# Fitting a nanobody to the loops of a bacterial cytoplasmic protein

The site posed a problem of mixed chemistry: exposed aromatic rings lay among acidic side chains, arginines and open backbone, mostly on loops. A binder had to cover the rings while giving partners to the polar groups it took out of water. The target was a bacterial cytoplasmic protein, or possibly one domain of it, and the binder was a 124-residue nanobody. All structures and binding changes described here were predicted by computation, not observed in experiments.

Target sequence: MPTQPLDPLTAREHTSRHRDALEASALCGCFYCLTTFPPTEIQEWWDDETTAVCPHCGVDAIIGDSVVALTPEFLKAMQAYWFQD

Starting nanobody: QVKLEESGGGSVQTGGSLRLTCAASGRTDSLEIMGWFRQAPGKEREFVSGIGLNSDRTGYADSVKGRFTISRDNAKNTVDLQMNSLKPEDTAIYYCAALVNWFISGREELYKYWGQGTQVTVSS

The predicted pose of the binder on its target:
Amino acid sequence: MPTQPLDPLTAREHTSRHRDALEASALCGCFYCLTTFPPTEIQEWWDDETTAVCPHCGVDAIIGDSVVALTPEFLKAMQAYWFQD
Amino acid sequence: QVKLEESGGGSVQTGGSLRLTCAASGRTDSLEIMGWFRQAPGKEREFVSGIGLNSDRTGYADSVKGRFTISRDNAKNTVDLQMNSLKPEDTAIYYCAALVNWFISGREELYKYWGQGTQVTVSS
Repeated sequence: MPTQPLDPLTAREHTSRHRDALEASALCGCFYCLTTFPPTEIQEWWDDETTAVCPHCGVDAIIGDSVVALTPEFLKAMQAYWFQD
Repeated sequence: QVKLEESGGGSVQTGGSLRLTCAASGRTDSLEIMGWFRQAPGKEREFVSGIGLNSDRTGYADSVKGRFTISRDNAKNTVDLQMNSLKPEDTAIYYCAALVNWFISGREELYKYWGQGTQVTVSS
């Protein structure tokens, strides 16, 4: 389990074409709606079935715990950076 | 200010094809995503497809996967939606939309700019 924080731009690199990383994760988090869920809940994929769509909100803003610690603080920081005006 | 103008709508029989174009003009340098929504009579507007303007990412609603293809031409500031194998349930007003966030979204409230819409009618 990774323990180091990622800045938002570096973390973005892990939010597309990331199916292998998600399937290697115990939990995935969406930083638009701030939900967490196992990768088996993902039902919709984009980018030739390689980029996950959040099963709760429909935004492709998902990252898995194989690459980052999914703390509430991390997800809120990502939400603020990418989705707040 | 960004202006989006759709073209290419019309009537076609089931199984036919249409190609929609959305042209963006004005201060387009901040746009990250362009896409299409549609609204059938009596229904809520729904996401159809989106494309990253500065990446090769695309998204498609499940109901159109394999039949619709989104593409872009950054030199012309246009996005096209090629619609093949059309069905009567594809009948709707199709809206071009754009947003400044890098992530593709099926949520209409994230889209800052909208076109006026173009009618697509698919007869049986």

Numbering ran sequentially along each chain, without an antibody scheme. At the outset, the nanobody's CDR3 set Phe103 among target residues including Phe31, Trp82 and Phe83, and paired the backbone of Ile104 with that of target Asp60. CDR2 met target Arg17, Asp47 and Asp60, while the framework lay against the loop carrying target Trp46. Each design was compared with its parent, the best sequence up to that point.

## p.Trp102Tyr

In CDR3, Trp102 rested against target Arg12. Replacing it with tyrosine was predicted to help binding, and this design became the parent. The new ring kept Arg12 and also reached target Trp82, while binder Phe103 lost its contact with Arg12. The smaller ring may have fitted better between the two target side chains.

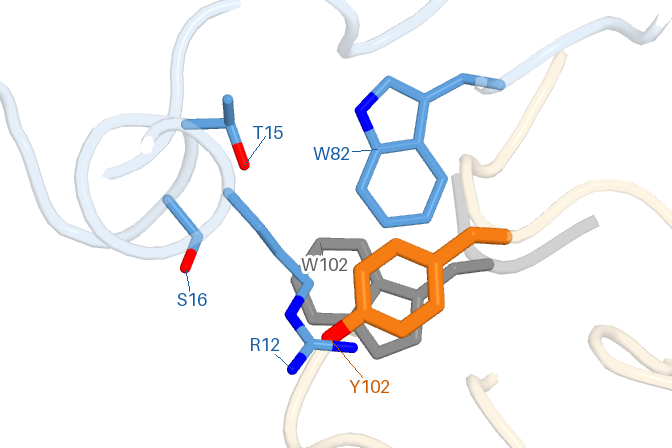
The p.Trp102Tyr substitution, with the old side chain in gray, the new one in orange, and target Arg12, Thr15, Ser16 and Trp82 in blue. The close-ups each come from a single predicted structure, whose polar contacts are dashed; only those that persist from model to model count as bonds in the text.

## p.Ser105Ala

Ser105 of CDR3 only grazed target Gly58 and Val59. By the model's reckoning, the alanine variant bound as well as the parent, which stayed in place. Alanine kept those glancing contacts and brushed target Trp46, suggesting that the hydroxyl had contributed little.

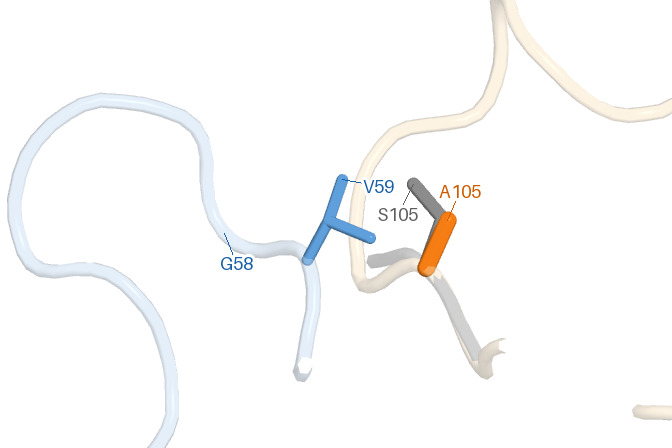
The p.Ser105Ala substitution beside target Gly58 and Val59.

## p.Asp56Glu

Asp56 in CDR2 hydrogen-bonded through its backbone to target Arg17. Judged against the parent, glutamate conferred no change in predicted binding and was not kept. The same bond persisted, as one might expect of a main-chain interaction.

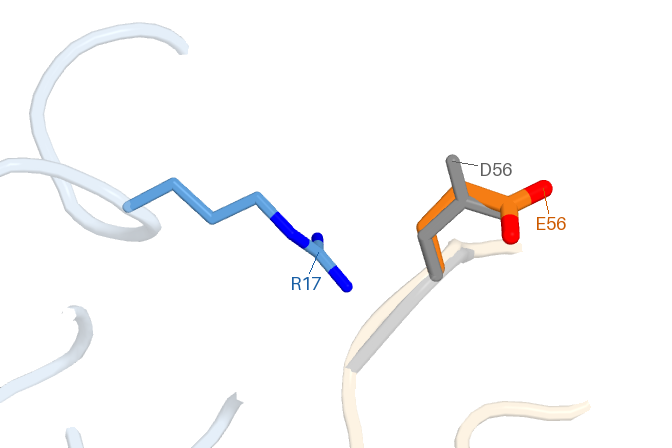
The p.Asp56Glu substitution beside target Arg17.

## p.Val100Asn

Val100 in CDR3 had no lasting contact with the target. Asparagine here made the modelled nanobody stick more tightly, and it was carried forward.

Asn100 did not engage the target either, but contacts shifted around it. Binder Tyr102 reached target Ser16, binder Leu110 met target Phe83, and the backbone of binder Ser105 bonded to target Asp60. Meanwhile, binder Gly106 lost its backbone bond to target Gly58, and binder Arg107 left target Cys57. An effect on loop conformation seemed plausible, though no direct contact explained the gain.

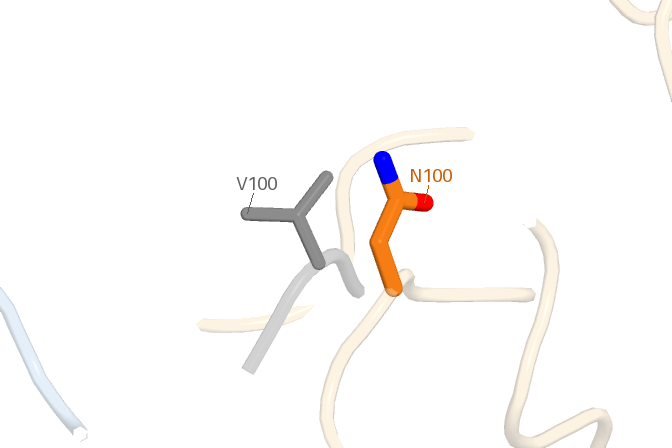
The p.Val100Asn substitution, with no target residue near enough to be drawn.

## p.Tyr102Arg

The parent's Tyr102 lay against target Arg12 and Ser16 and hydrogen-bonded to the serine. The model estimated that arginine greatly diminished binding, so tyrosine stayed. Arg102 touched target Arg12 and Trp82, but brought its positive charge close to that of Arg12. Among other shifts, binder Phe103 lost target Thr15. Repulsion between the two arginines was the likeliest cause.

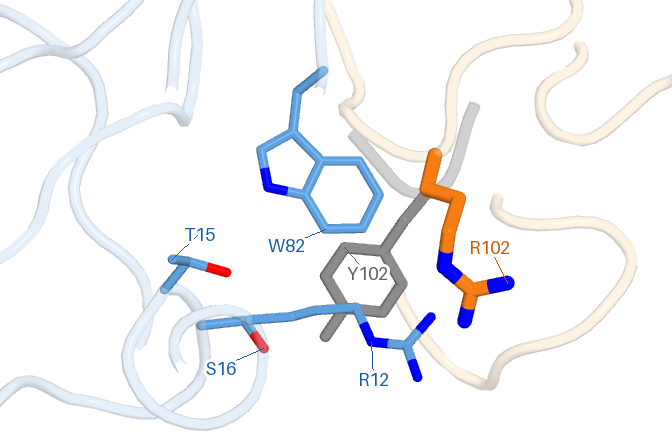
The p.Tyr102Arg substitution among target Arg12, Thr15, Ser16 and Trp82.

## p.Asn101His

Asn101 in CDR3 made a hydrogen bond to the backbone of target Trp82. In terms of expected binding, histidine left the nanobody on par with the parent, and it was not adopted. The ring gave up that bond and leaned on target Phe83, while binder Arg57 exchanged some partners. These trades may have roughly cancelled.

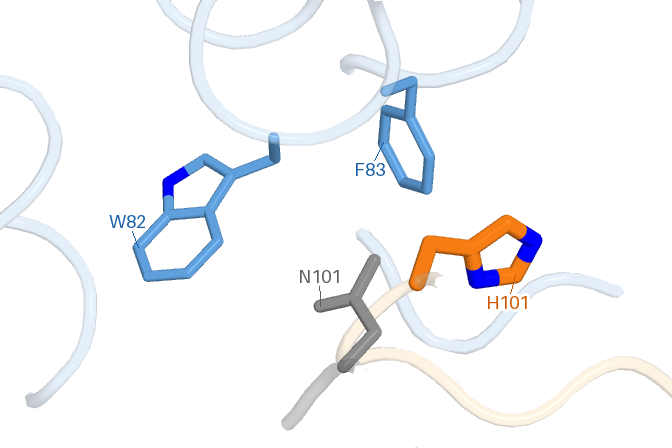
The p.Asn101His substitution near target Trp82 and Phe83.

## p.Arg57Tyr

Arg57 of CDR2 touched target Ser16 and formed salt bridges with target Asp47 and Asp60. Tyrosine was predicted to hurt binding badly and was discarded. It contacted target Asp47, Thr51 and Asp60, even hydrogen-bonding to Asp60, but a neutral phenol could not replace the charge pairing. Binder Asp56 and Thr58 also lost their backbone bonds to the target, so the damage probably spread along CDR2.

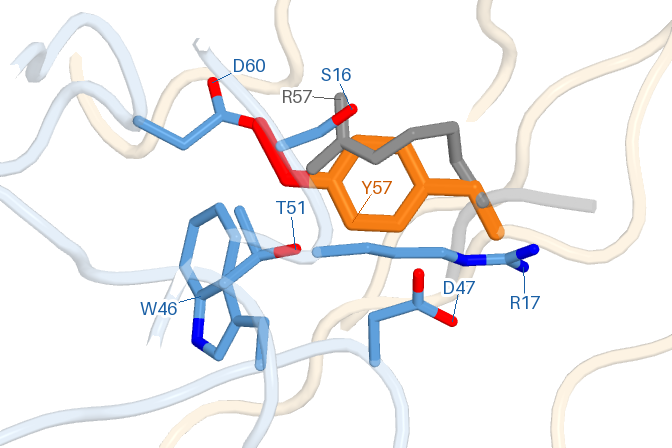
The p.Arg57Tyr substitution with target Ser16, Arg17, Asp47, Thr51 and Asp60.

## p.Gly106Lys

Gly106 in CDR3 made only faint contact with target Trp46. By the model's reckoning, the lysine variant was a stronger binder, and it became the parent.

Lys106 lay along Trp46, formed a salt bridge with target Glu44 and restored the backbone bond to target Gly58. Lysine probably suited this spot because its hydrocarbon stem could cover the indole while its amine reached the acid. Elsewhere, binder Arg57 turned from target Ser16 and Asp47 to bond with target Thr15 and the backbone of Asp60.

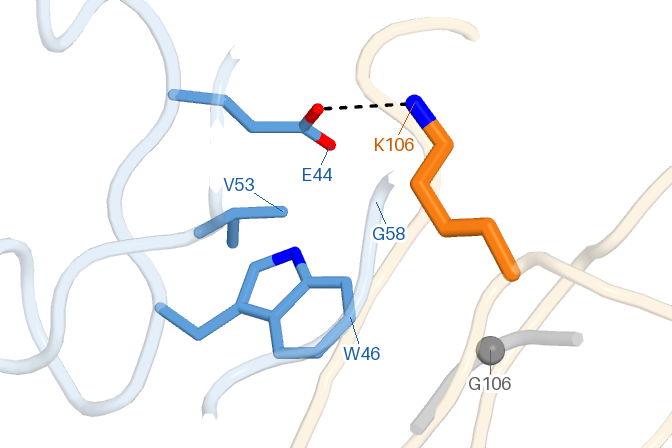
The p.Gly106Lys substitution among target Glu44, Trp46, Val53 and Gly58.

## p.Asp56Phe

Binder Asp56 now rested against target Arg17 as well as bonding to it through the backbone. Judged against the parent, phenylalanine brought no change in computed binding and was set aside. The backbone bond survived again, implying that it mattered more than the charge of the side chain.

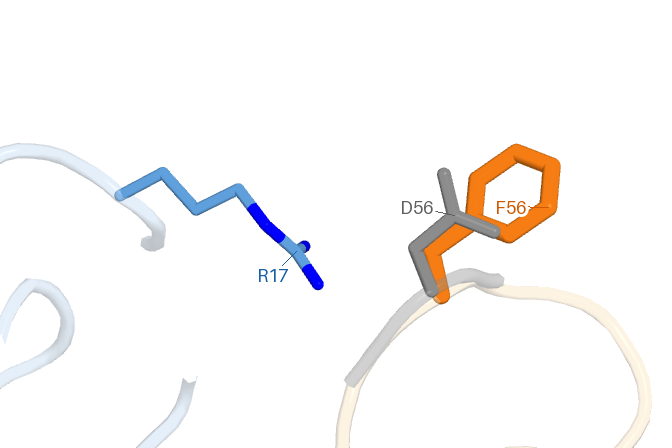
The p.Asp56Phe substitution beside target Arg17.

## p.Thr58Lys

Thr58 in CDR2 hydrogen-bonded to target Asp47 through both backbone and side chain. With lysine, the nanobody was predicted to stick about as before, and the parent stood. Only the backbone bond remained, and the added charge formed no salt bridge despite the nearby acid.

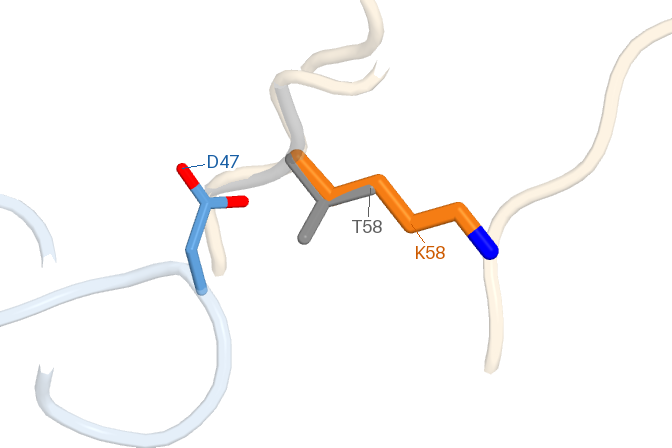
The p.Thr58Lys substitution beside target Asp47.

## p.Gly59Asn

Gly59 of CDR2 just skimmed target Trp46. The model estimated that asparagine sharply diminished binding, so glycine was retained. Asn59 pressed against Trp46, and binder Arg57 returned to target Asp47, losing its hydrogen bonds to target Thr15 and the Asp60 backbone. An earlier parent had tolerated a similar arginine arrangement, so the contacts did not fully explain the loss. Crowding at the indole, or a backbone shape that needed glycine, may have been responsible.

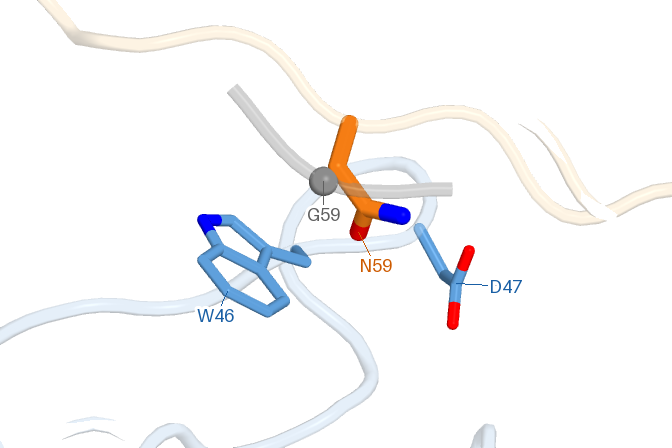
The p.Gly59Asn substitution near target Trp46 and Asp47.

## p.Thr58Asn

Binder Thr58 still held target Asp47 by its hydroxyl and main chain. In predicted binding, the asparagine design was level with the parent and did not replace it. The side-chain bond gave way to backbone pairing with Asp47, apparently an even exchange.

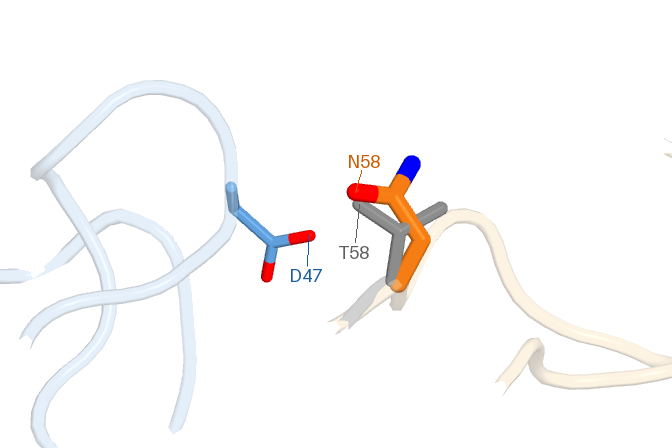
The p.Thr58Asn substitution beside target Asp47.

## p.Lys106Arg

Binder Lys106 spanned target Glu44, Trp46 and Gly58. Arginine was not predicted to change binding appreciably, and lysine stayed. Arg106 preserved the salt bridge, the contact with the indole and the backbone bond, so either long, positive side chain seemed to serve.

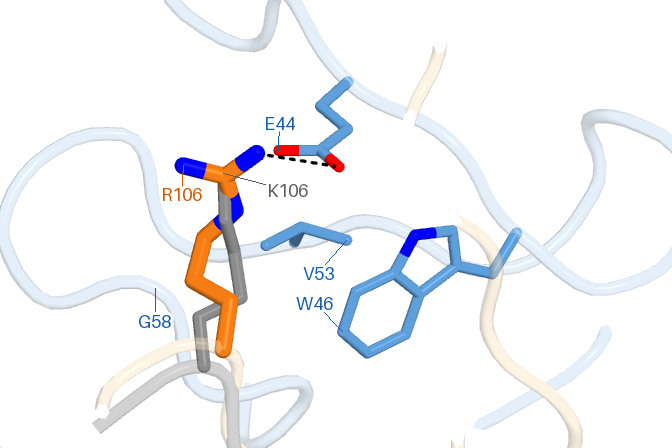
The p.Lys106Arg substitution among target Glu44, Trp46, Val53 and Gly58.

## p.Thr58Gln

This design put a longer amide in place of binder Thr58, the partner of target Asp47. The model rated it as good a binder as the parent, which was kept. Like asparagine, glutamine bonded to Asp47 through the backbone alone, further evidence that the hydroxyl was dispensable.

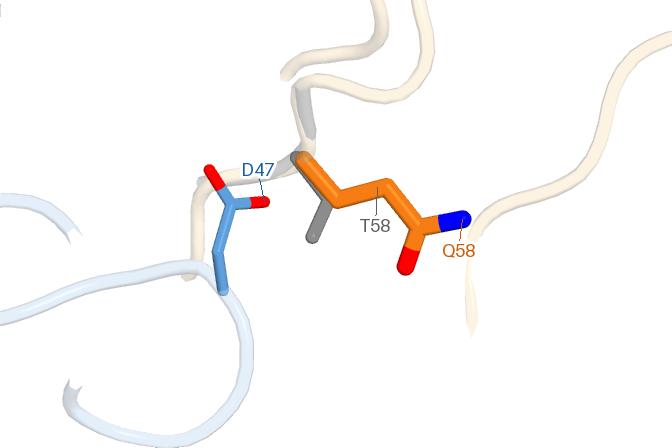
The p.Thr58Gln substitution beside target Asp47.

## p.Tyr102Phe

In this parent, binder Tyr102 sat against target Arg12 and Trp82. Phenylalanine conferred no real change in modelled binding and was not taken forward. Both contacts held, which suggested that the ring did the work.

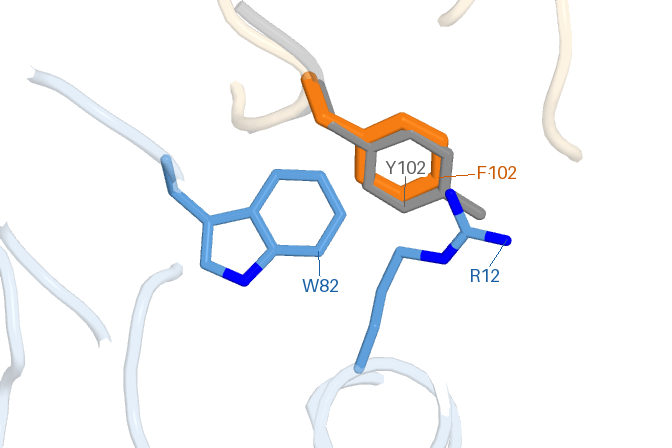
The p.Tyr102Phe substitution near target Arg12 and Trp82.

## p.Arg57Phe

Binder Arg57 formed a salt bridge with target Asp60 and hydrogen bonds to target Thr15 and the backbones of both. Phenylalanine made the nanobody stick far less tightly in the prediction and was rejected. The ring lay against target Ser16, Arg17 and Asp47 but supplied none of those polar interactions. As with tyrosine, aromatic packing apparently could not compensate for losing the guanidinium.

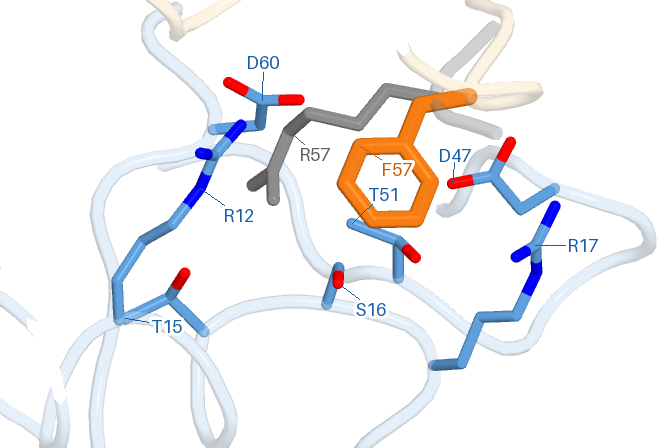
The p.Arg57Phe substitution with target Thr15, Ser16, Arg17, Asp47 and Asp60.

## The resulting nanobody and what the target favored

The best design was p.Val100Asn/p.Trp102Tyr/p.Gly106Lys. It was predicted to bind far better than the starting nanobody, and its interface was modelled with confidence.

Final sequence: QVKLEESGGGSVQTGGSLRLTCAASGRTDSLEIMGWFRQAPGKEREFVSGIGLNSDRTGYADSVKGRFTISRDNAKNTVDLQMNSLKPEDTAIYYCAALNNYFISKREELYKYWGQGTQVTVSS

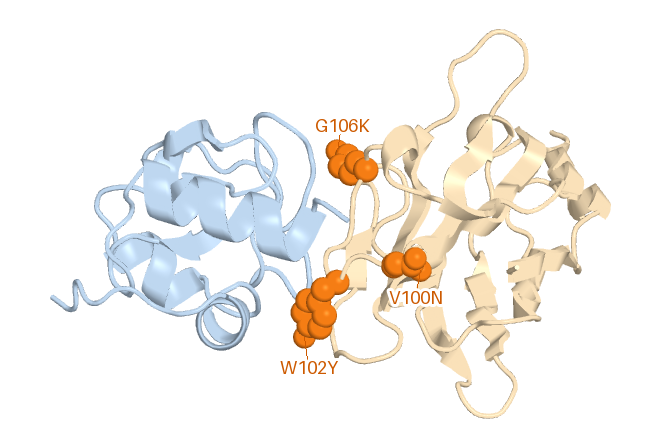
The whole final complex, with the target in pale blue, the nanobody in pale orange and the side chains of p.Val100Asn/p.Trp102Tyr/p.Gly106Lys as orange spheres.

The predictions favored positive charge where it could reach a target acid: arginine at binder position 57 for Asp60, and lysine or arginine at 106 for Glu44. At binder position 102 they preferred tyrosine or phenylalanine against target Arg12 and Trp82, and at 100 asparagine over valine, probably for an indirect reason. Binder Phe103 and Ile104, with framework Phe47, Tyr60 and Lys65, carried much of the remaining interface, although no alternatives were tried there.

Binder positions 56 and 58 bonded largely through the backbone and tolerated the substitutions tried, as did 101 and 105. The changes to avoid, on these predictions, were an aromatic ring in place of binder Arg57, a positive charge at 102 facing target Arg12, and asparagine, or perhaps any added bulk, where binder Gly59 passed over target Trp46.